Substitutions in a minibinder against SecB

The target is the preprotein translocase subunit SecB from Fructobacillus: MTRLLYSKNRVYNINYNFNPDKSFENHEKVKISLINAKVGFPDKGPWDEAIINIDVGVETKVNEEMFRTLSFSVRFFFKIKGDIENVTEKFVMDQGYGTIMSNIQALIKSISEIGGNIPIIINDINPNIENITDVE

The starting design is a 72-residue minibinder: MTKEEMLEKLEEQYEKNKDKGPVNFMLQMFVIFGMPLKFGFEMYDVVDDPNLTDEEKLEKLKEIVERFADSQ

Here is the predicted structure of the unmutated complex.
Amino acid sequence: MTRLLYSKNRVYNINYNFNPDKSFENHEKVKISLINAKVGFPDKGPWDEAIINIDVGVETKVNEEMFRTLSFSVRFFFKIKGDIENVTEKFVMDQGYGTIMSNIQALIKSISEIGGNIPIIINDINPNIENITDVE
Amino acid sequence: MTKEEMLEKLEEQYEKNKDKGPVNFMLQMFVIFGMPLKFGFEMYDVVDDPNLTDEEKLEKLKEIVERFADSQ
């Protein structure tokens, strides 16, 4: 029986922009994009690890005006237990999706607090992400 | 979002993402539509099929979106 065990993540290329002279107001609208998702395996075998790399973008608006932007890349590491013959991109996503989304939500919260800001909180980790109004 | 709006959005996203691989496409569908994993995996299989043309893939993807919209 083959399974994936979450090991760790590595975050890089963090860009966080906000205007320190603006106070936060009601109704901050949040837009999240997850792009360039890639599943990777080690070049040489036998391998016991699967990697998922995702670029994350976050933009917010208050009264239709851009308020803050946040982007980063994150690499998730999963250890493979059992036979590697059945490890495909689809299998990795099926086994890892919940963990990936939960960790991305936590990363957005943690990074967005930098600089004394109110954290950006996205509460729905299932495929139905409530706080995303537009992914474009 | 209406069914017609979903289909228009799907066409837009297909053109933007068709060459970025099935994992990326599936993730975009989850983020945009909030669809259950079963529909996303169906879309993964369509996008990943080397025997389908772009026209055939889009037609099949529209069928999946219609089933999702009808299930809400």
């Amino acid at each position: 029986m083959t399974r994936l065990l979450y090991s760790k993540n590595r975050v890089y290329n963090i860009n966080y922009n906000f205007n320190p002279d603006k106070s936060f107001e009601n109704h901050e609208k949040v837009k999240i994009s997850l792009i360039n998702a890639k599943v990777g395996f080690p070049d040489k075998g036998p391998w016991d690890e699967a990697i998922i790399n995702i670029d994350v973008g976050v933009e917010t608006k208050v009264n239709e005006e851009m308020f803050r932007t946040l982007s980063f890349s994150v690499r998730f590491f999963f250890k493979i237990k059992g036979d590697i013959e059945n490890v495909t991109e689809k299998f990795v996503m099926d086994q890892g999706y919940g963990t990936i989304m939960s960790n991305i939500q936590a990363l957005i919260k943690s990074i967005s607090e930098i600089g004394g800001n109110i954290p950006i909180i996205i509460n729905d980790i299932n495929p139905n992400i409530e706080n995303i109004t537009d992914v474009e | 979002m209406t069914k017609e709006e979903m289909l228009e959005k799907l066409e837009e996203q297909y053109e933007k993402n068709k060459d970025k691989g099935p994992v990326n496409f599936m993730l975009q569908m989850f983020v945009i539509f909030g669809m259950p994993l079963k529909f996303g995996f169906e879309m993964y299989d369509v996008v990943d099929d080397p025997n389908l043309t772009d026209e055939e893939k889009l037609e099949k993807l529209k069928e999946i979106v219609e089933r999702f919209a009808d299930s809400q």

The site combines target strands, including Leu34, Asn36, Ala37 and Val39, with a helical surface where Met93 and Tyr97 lie beside the charged Glu89, Lys90 and Asp94. Binder helix 2 reaches both parts, while helix 3 lies mainly against the helical surface. All structures and binding outcomes here are computed predictions, and none has been measured. Each trial alters the reference, the best design so far, and is compared with it.

In trial 1, Val23Ile is predicted to leave binding about the same. On helix 2, either side chain rests against target Ala37, Val39, Glu89 and Met93. There seems to be room for the extra carbon, but it reaches no new partner, and valine stays.

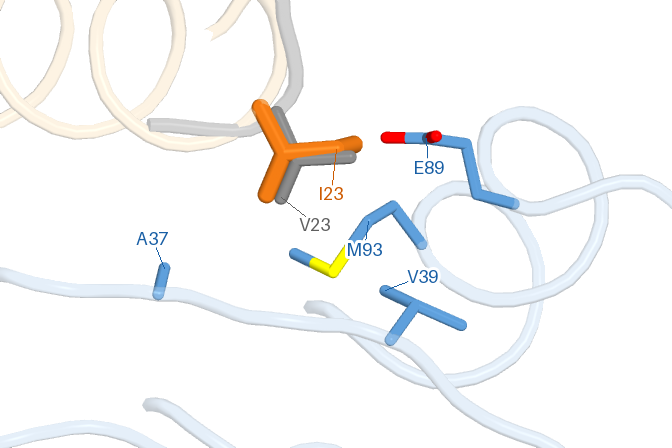
Val23Ile beside target Ala37, Val39, Glu89 and Met93, with the old side chain gray, the new one orange and target residues blue. In every panel, a dashed line is a polar contact in that particular model; the text counts only contacts that most of the models share.

Trial 2 combines Lys9Glu and Lys16Glu, with no clear change in predicted binding. Neither helix 1 position holds a steady contact with the target, whichever charge it carries. The binder shifts and its Val23 loses target Val39, apparently at little cost. The reference is unchanged.

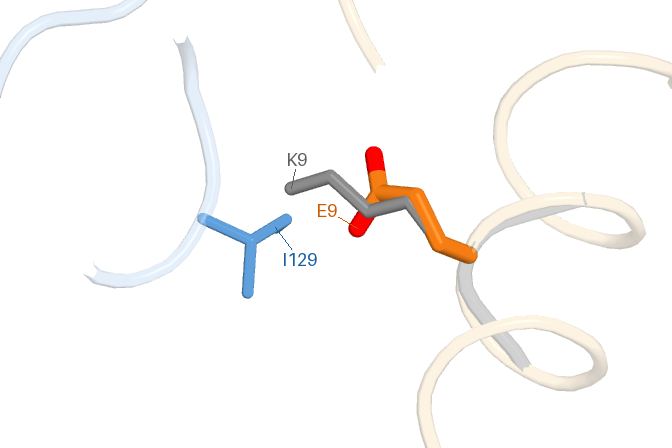
Lys9Glu near target Ile129, with the old binder superimposed on the new pose.

In trial 3, Gln28His with Tyr44Glu is predicted to impair binding. In the reference, Gln28 on helix 2 hydrogen-bonds to the backbone of target Leu34, while Tyr44 on helix 3 hydrogen-bonds to target Glu89 and lies against it and Lys90. The variant cannot be placed reliably and is dropped. Trading a ring for a carboxylate near target Glu89 is a plausible cause, though the histidine may contribute.

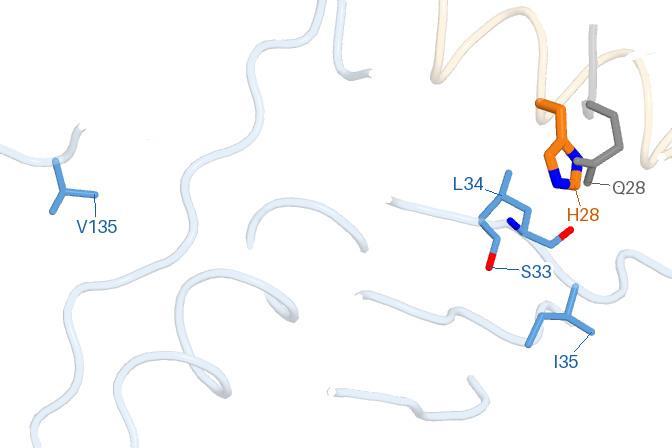
Gln28His beside target Ser33, Leu34, Ile35 and Val135.

Trial 4, Pro22Glu with Leu37Gln, is predicted to destabilize the complex. Pro22 on binder helix 2 only grazes target Glu89, whereas Leu37 on helix 3 sits against target Tyr97 and Pro127. The variant has no dependable pose and is set aside. Either an acid near another acid or a polar amide against those rings could be responsible.

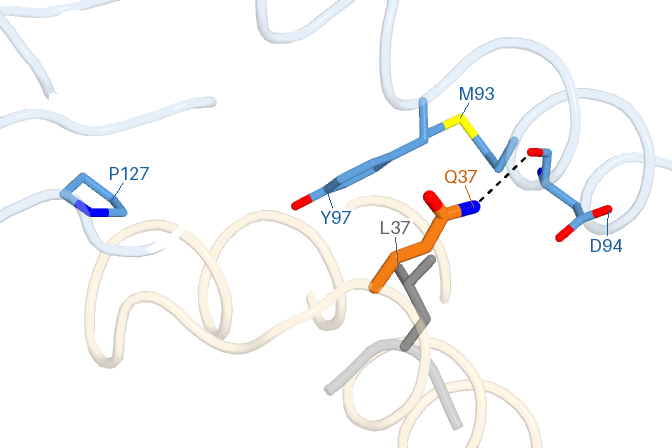
Leu37Gln with target Met93, Asp94, Tyr97 and Pro127.

In trial 5, Gly34Ser makes little difference to predicted binding. The glycine, in the loop between binder helices 2 and 3, just brushes target Pro127; serine touches target Asn126 and hydrogen-bonds to it. The new bond may only repay the cost of displacing water, and serine is not adopted.

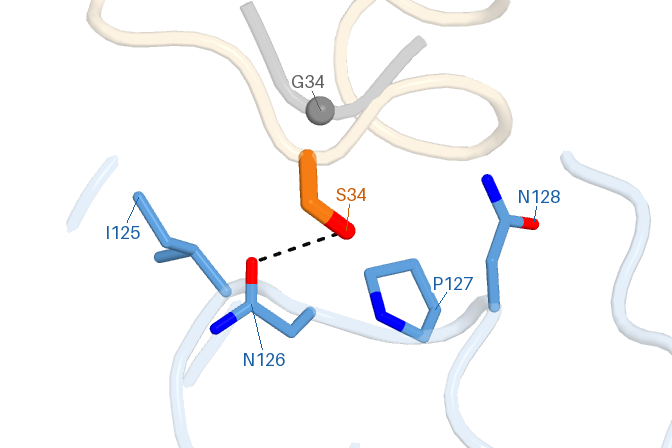
Gly34Ser beside target Ile125, Asn126, Pro127 and Asn128.

Trial 6 pairs Asn24Ser with Tyr44Asp, and the variant is predicted to bind more weakly. Asn24 on binder helix 2 had hydrogen-bonded to the backbone of target Asn36 and Ala37, and binder Tyr44 had covered target Glu89 and Lys90. A short acid seems a poor replacement for that ring, but the new arrangement is too uncertain to read. Neither substitution is kept.

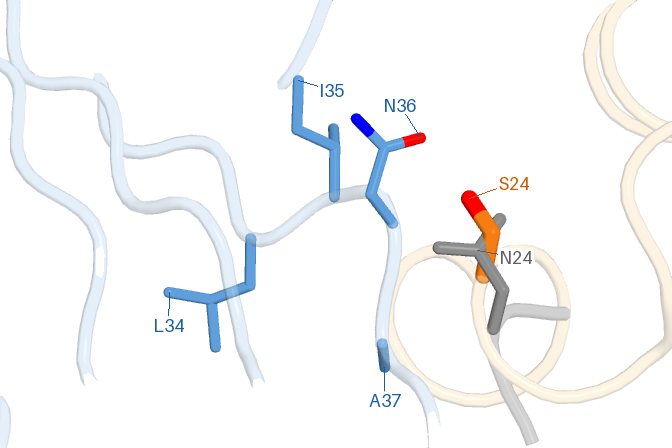
Asn24Ser with target Leu34, Ile35, Asn36 and Ala37.

Trial 7 makes Asn24Ser alone, and predicted binding is about level with the reference, which stands. Although the binder shifts, serine still hydrogen-bonds to the backbone of target Asn36 and Ala37. A hydroxyl can apparently do the amide's job, which points to Tyr44Asp as the liability in trial 6.

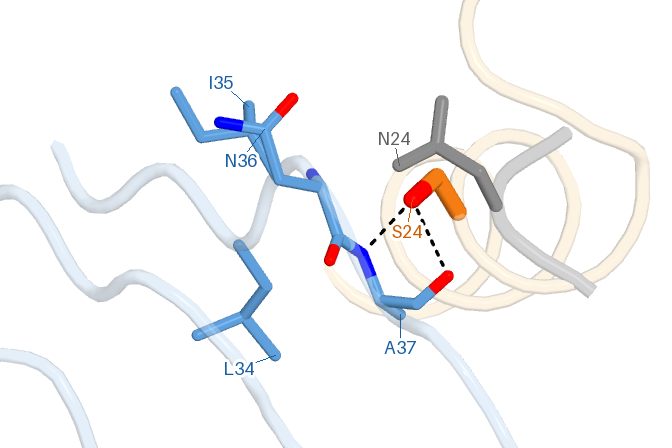
Asn24Ser alongside target residues Leu34 through Ala37.

In trial 8, Val23Phe with Tyr44Asp is predicted to diminish binding. No reliable pose emerges, and the pair is discarded. Phenylalanine might crowd the space that valine fills between target Ala37, Val39, Glu89 and Met93, but the already suspect aspartate could account for the loss by itself.

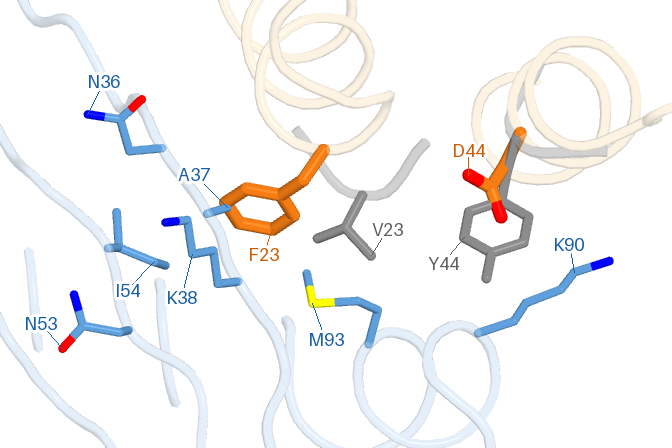
Val23Phe and Tyr44Asp with target residues including Ala37, Ile54, Lys90 and Met93.

Trial 9, Gln13Glu, is predicted to be roughly neutral. The pose moves, but neither the amide nor the acid at this helix 1 position engages the target consistently. Glutamine stays.

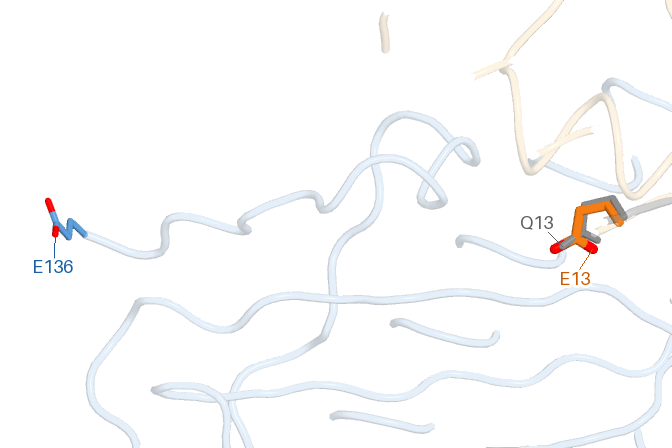
Gln13Glu and target Glu136.

In trial 10, Lys9Ser with Glu12Val leaves the predicted stability of the complex much as it was. Both helix 1 positions lack lasting target contacts before and after, which probably explains their tolerance even as the binder shifts. The starting design remains the reference.

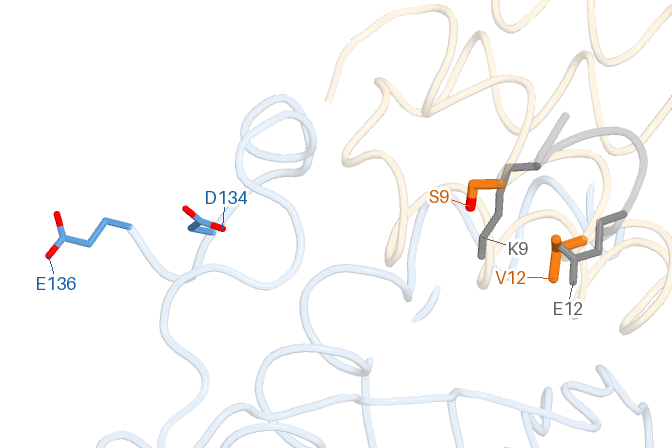
Lys9Ser and Glu12Val with target Asp134 and Glu136.

In trial 11, Phe30Met with Phe41Leu is predicted to boost binding greatly, and the variant becomes the reference. Each flexible or smaller side chain keeps the old ring's partners: target Tyr97 for position 30 on helix 2, and target Lys90 and Asp94 for position 41 on helix 3. Binder Asp45, already salt-bridged to target Lys90, now also packs against it. Less bulk may let helix 3 settle more snugly, although this trial cannot divide the credit.

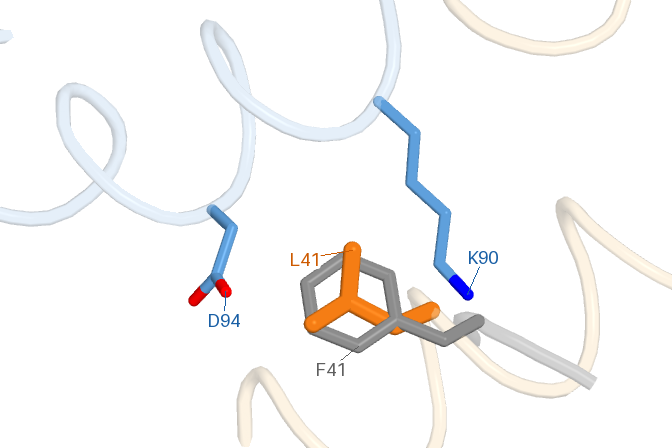
Phe41Leu beside target Lys90 and Asp94.

Trial 12, Leu37Pro, is predicted to impair binding. Leucine now touches target Asp94 and Tyr97, but proline reaches only Tyr97. The binder shifts, and its Asn24 loses the hydrogen bond to the backbone of target Ala37. Proline's short reach and constrained backbone probably change how helix 3 sits, and leucine is retained.

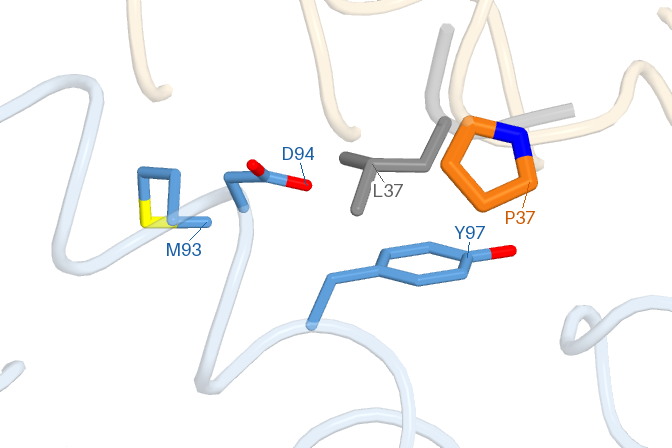
Leu37Pro with target Met93, Asp94 and Tyr97.

In trial 13, Gly34Ala with Leu41Phe is predicted to destabilize the complex. Alanine loses the loop's faint touch on target Asn126. The restored ring adds target Met93 to its partners, but the pose shifts, and binder Val23, Met26 and Asp45 lose their packing against target Ala37, Met93 and Lys90, respectively. The ring may act as a wedge, though an effect of alanine cannot be excluded. Neither is carried forward.

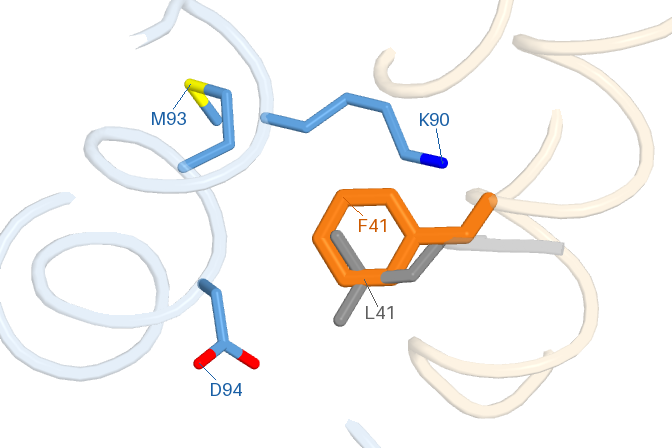
Leu41Phe with target Lys90, Met93 and Asp94.

Trial 14 combines Lys9Glu with Met30Phe; the variant is predicted to bind more tightly and becomes the reference. Position 9 still has no steady partner, while Phe30 spans target Tyr97 and Met101, where methionine met only Tyr97. Binder Met26 gains target Tyr97, and binder Leu27 gains target Leu34. This broader hydrophobic contact may outweigh binder Lys16 approaching the like-charged target Lys31 and binder Asn24 losing its bond to the backbone of target Asn36. With Phe30 restored, Phe41Leu looks the likelier source of the gain in trial 11.

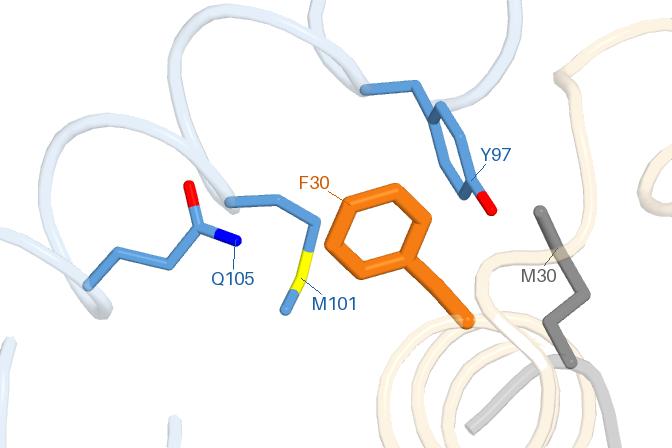
Met30Phe beside target Tyr97, Met101 and Gln105.

In trial 15, Met26Glu with Val31Ala is predicted to diminish binding sharply. On helix 2 of the reference, Met26 lies against target Met93 and Tyr97, and Val31 against target Ile32 and Leu34. The variant cannot be positioned with confidence and is rejected. Placing a charge on one hydrophobic patch and withdrawing carbon from the other could both be costly.

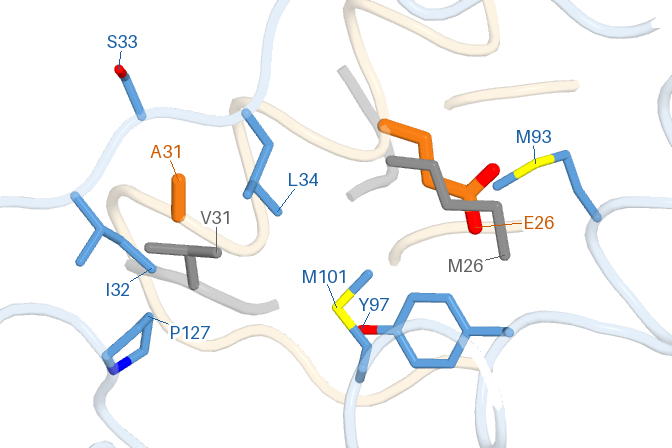
Met26Glu and Val31Ala with target residues including Ile32, Leu34, Met93 and Tyr97.

Trial 16, Val23Met with Tyr44Leu, gives a design predicted to bind far more weakly. Its placement is uncertain, and the reference stands. Methionine may be too long for valine's niche by target Val39 and Met93, while leucine lacks both the ring that covered target Glu89 and Lys90 and the hydroxyl available for hydrogen bonding.

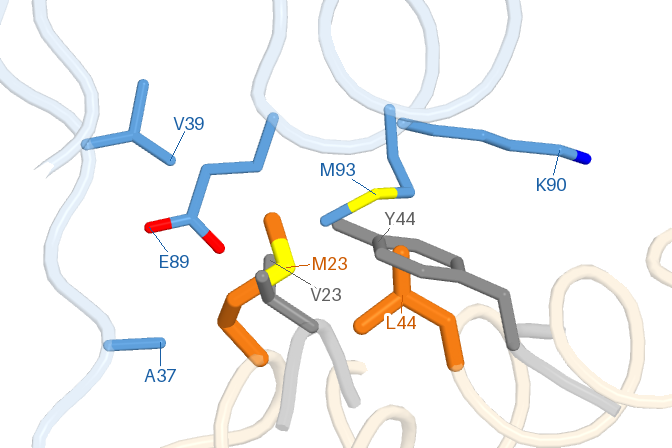
Val23Met and Tyr44Leu with target Ala37, Val39, Glu89, Lys90 and Met93.

In trial 17, Glu9Gln with Met26Phe is predicted to impair binding severely. Position 9 remains without steady contact, and Phe26 keeps methionine's partners, target Met93 and Tyr97. Binder Asn24 gains packing and a hydrogen bond with target Asn36, but binder Leu27 loses target Tyr97 and Met101, and the backbone of binder Met35 no longer bonds to that tyrosine. The rigid ring may disturb its neighbours, though the contacts do not fully explain so large a loss. Both substitutions are dropped.

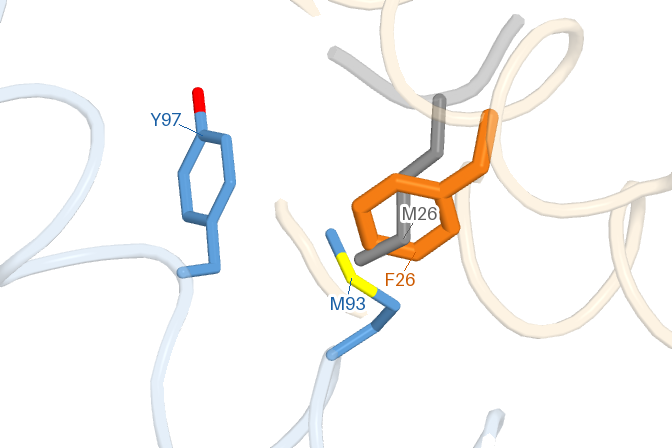
Met26Phe beside target Met93 and Tyr97.

Trial 18, Leu41Tyr, is predicted to destabilize the complex greatly. Leucine fits against target Lys90 and Asp94, whereas the tyrosine variant yields no trustworthy pose. Together with the phenylalanine results, this suggests that an aromatic ring is too bulky here. Leucine stays.

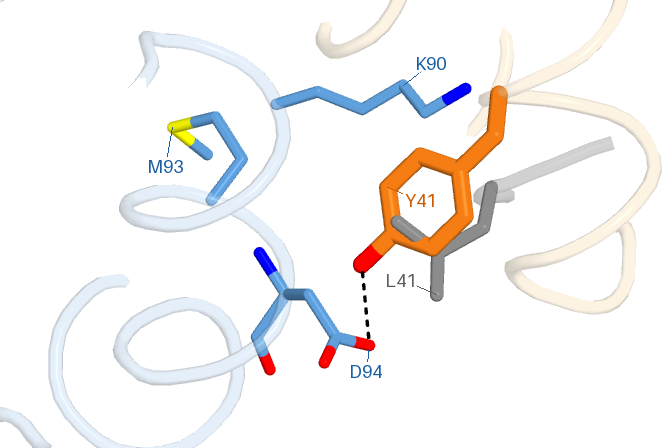
Leu41Tyr with target Lys90, Met93 and Asp94.

In trial 19, Gln28Leu is predicted to improve binding and is kept. Glutamine's hydrogen bonds to the backbone of target Ile32 and Leu34 give way to hydrophobic contact with target Ile35. As the binder shifts, its Asn24 also packs against Ile35 and gains bonds to the backbone of target Ile35 and Asn36. Binder Val23 loses target Ala37, and binder Leu27 loses target Leu34 and Tyr97, but the new fit along the strand appears to more than compensate.

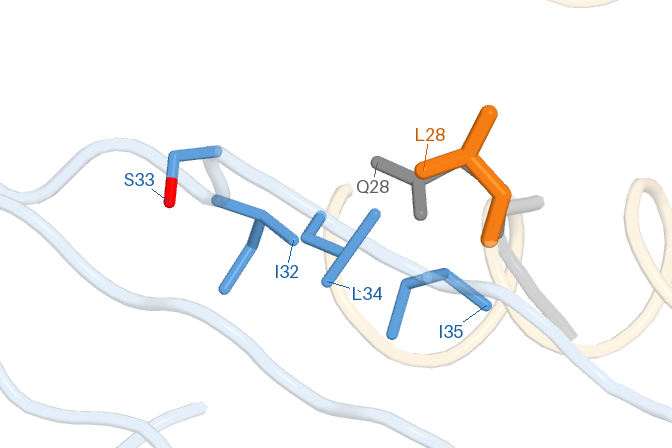
Gln28Leu beside target Ile32, Ser33, Leu34 and Ile35.

The best design overall carries Lys9Glu, Gln28Leu and Phe41Leu, has a confidently modelled interface, and is predicted to bind far more tightly than the start: MTKEEMLEELEEQYEKNKDKGPVNFMLLMFVIFGMPLKFGLEMYDVVDDPNLTDEEKLEKLKEIVERFADSQ

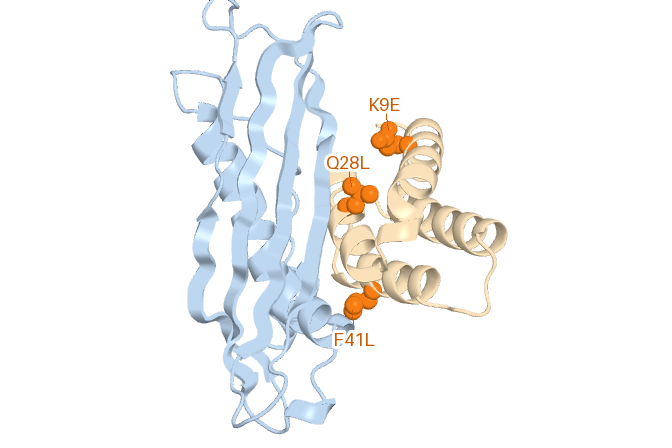
The whole final complex, with the target pale blue, the binder pale orange and the side chains that differ from the start as orange spheres.

The predictions favor a largely hydrophobic face on binder helix 2. Compact Val23 meets target Val39, Glu89 and Met93, with isoleucine tolerated. Flexible Met26 covers target Met93 and Tyr97, Leu27 reaches target Ile54, Met93 and Met101, and aromatic Phe30 spans target Tyr97, Met101 and Gln105. Along the strands, binder Leu28 meets target Ile35 and binder Val31 meets target Ile32, while position 24 suits a small polar side chain, asparagine or serine, that can bond to the target's backbone. The binder's own backbone adds bonds to target Asn123 and Tyr97.

On helix 3, the predictions favor Leu37 against target Tyr97 and Leu41 against target Lys90 and Asp94, with binder Tyr44 packing against that lysine and binder Asp45 pairing with its charge. They argue against proline at 37 and aromatic bulk at 41. Replacing binder Tyr44 or Met26, shrinking Val31, making Leu37 polar, or putting methionine or phenylalanine at 23 also looks risky, although that evidence comes from paired substitutions. Charge changes confined to helix 1 make little predicted difference, so the fit of helices 2 and 3 appears to matter most.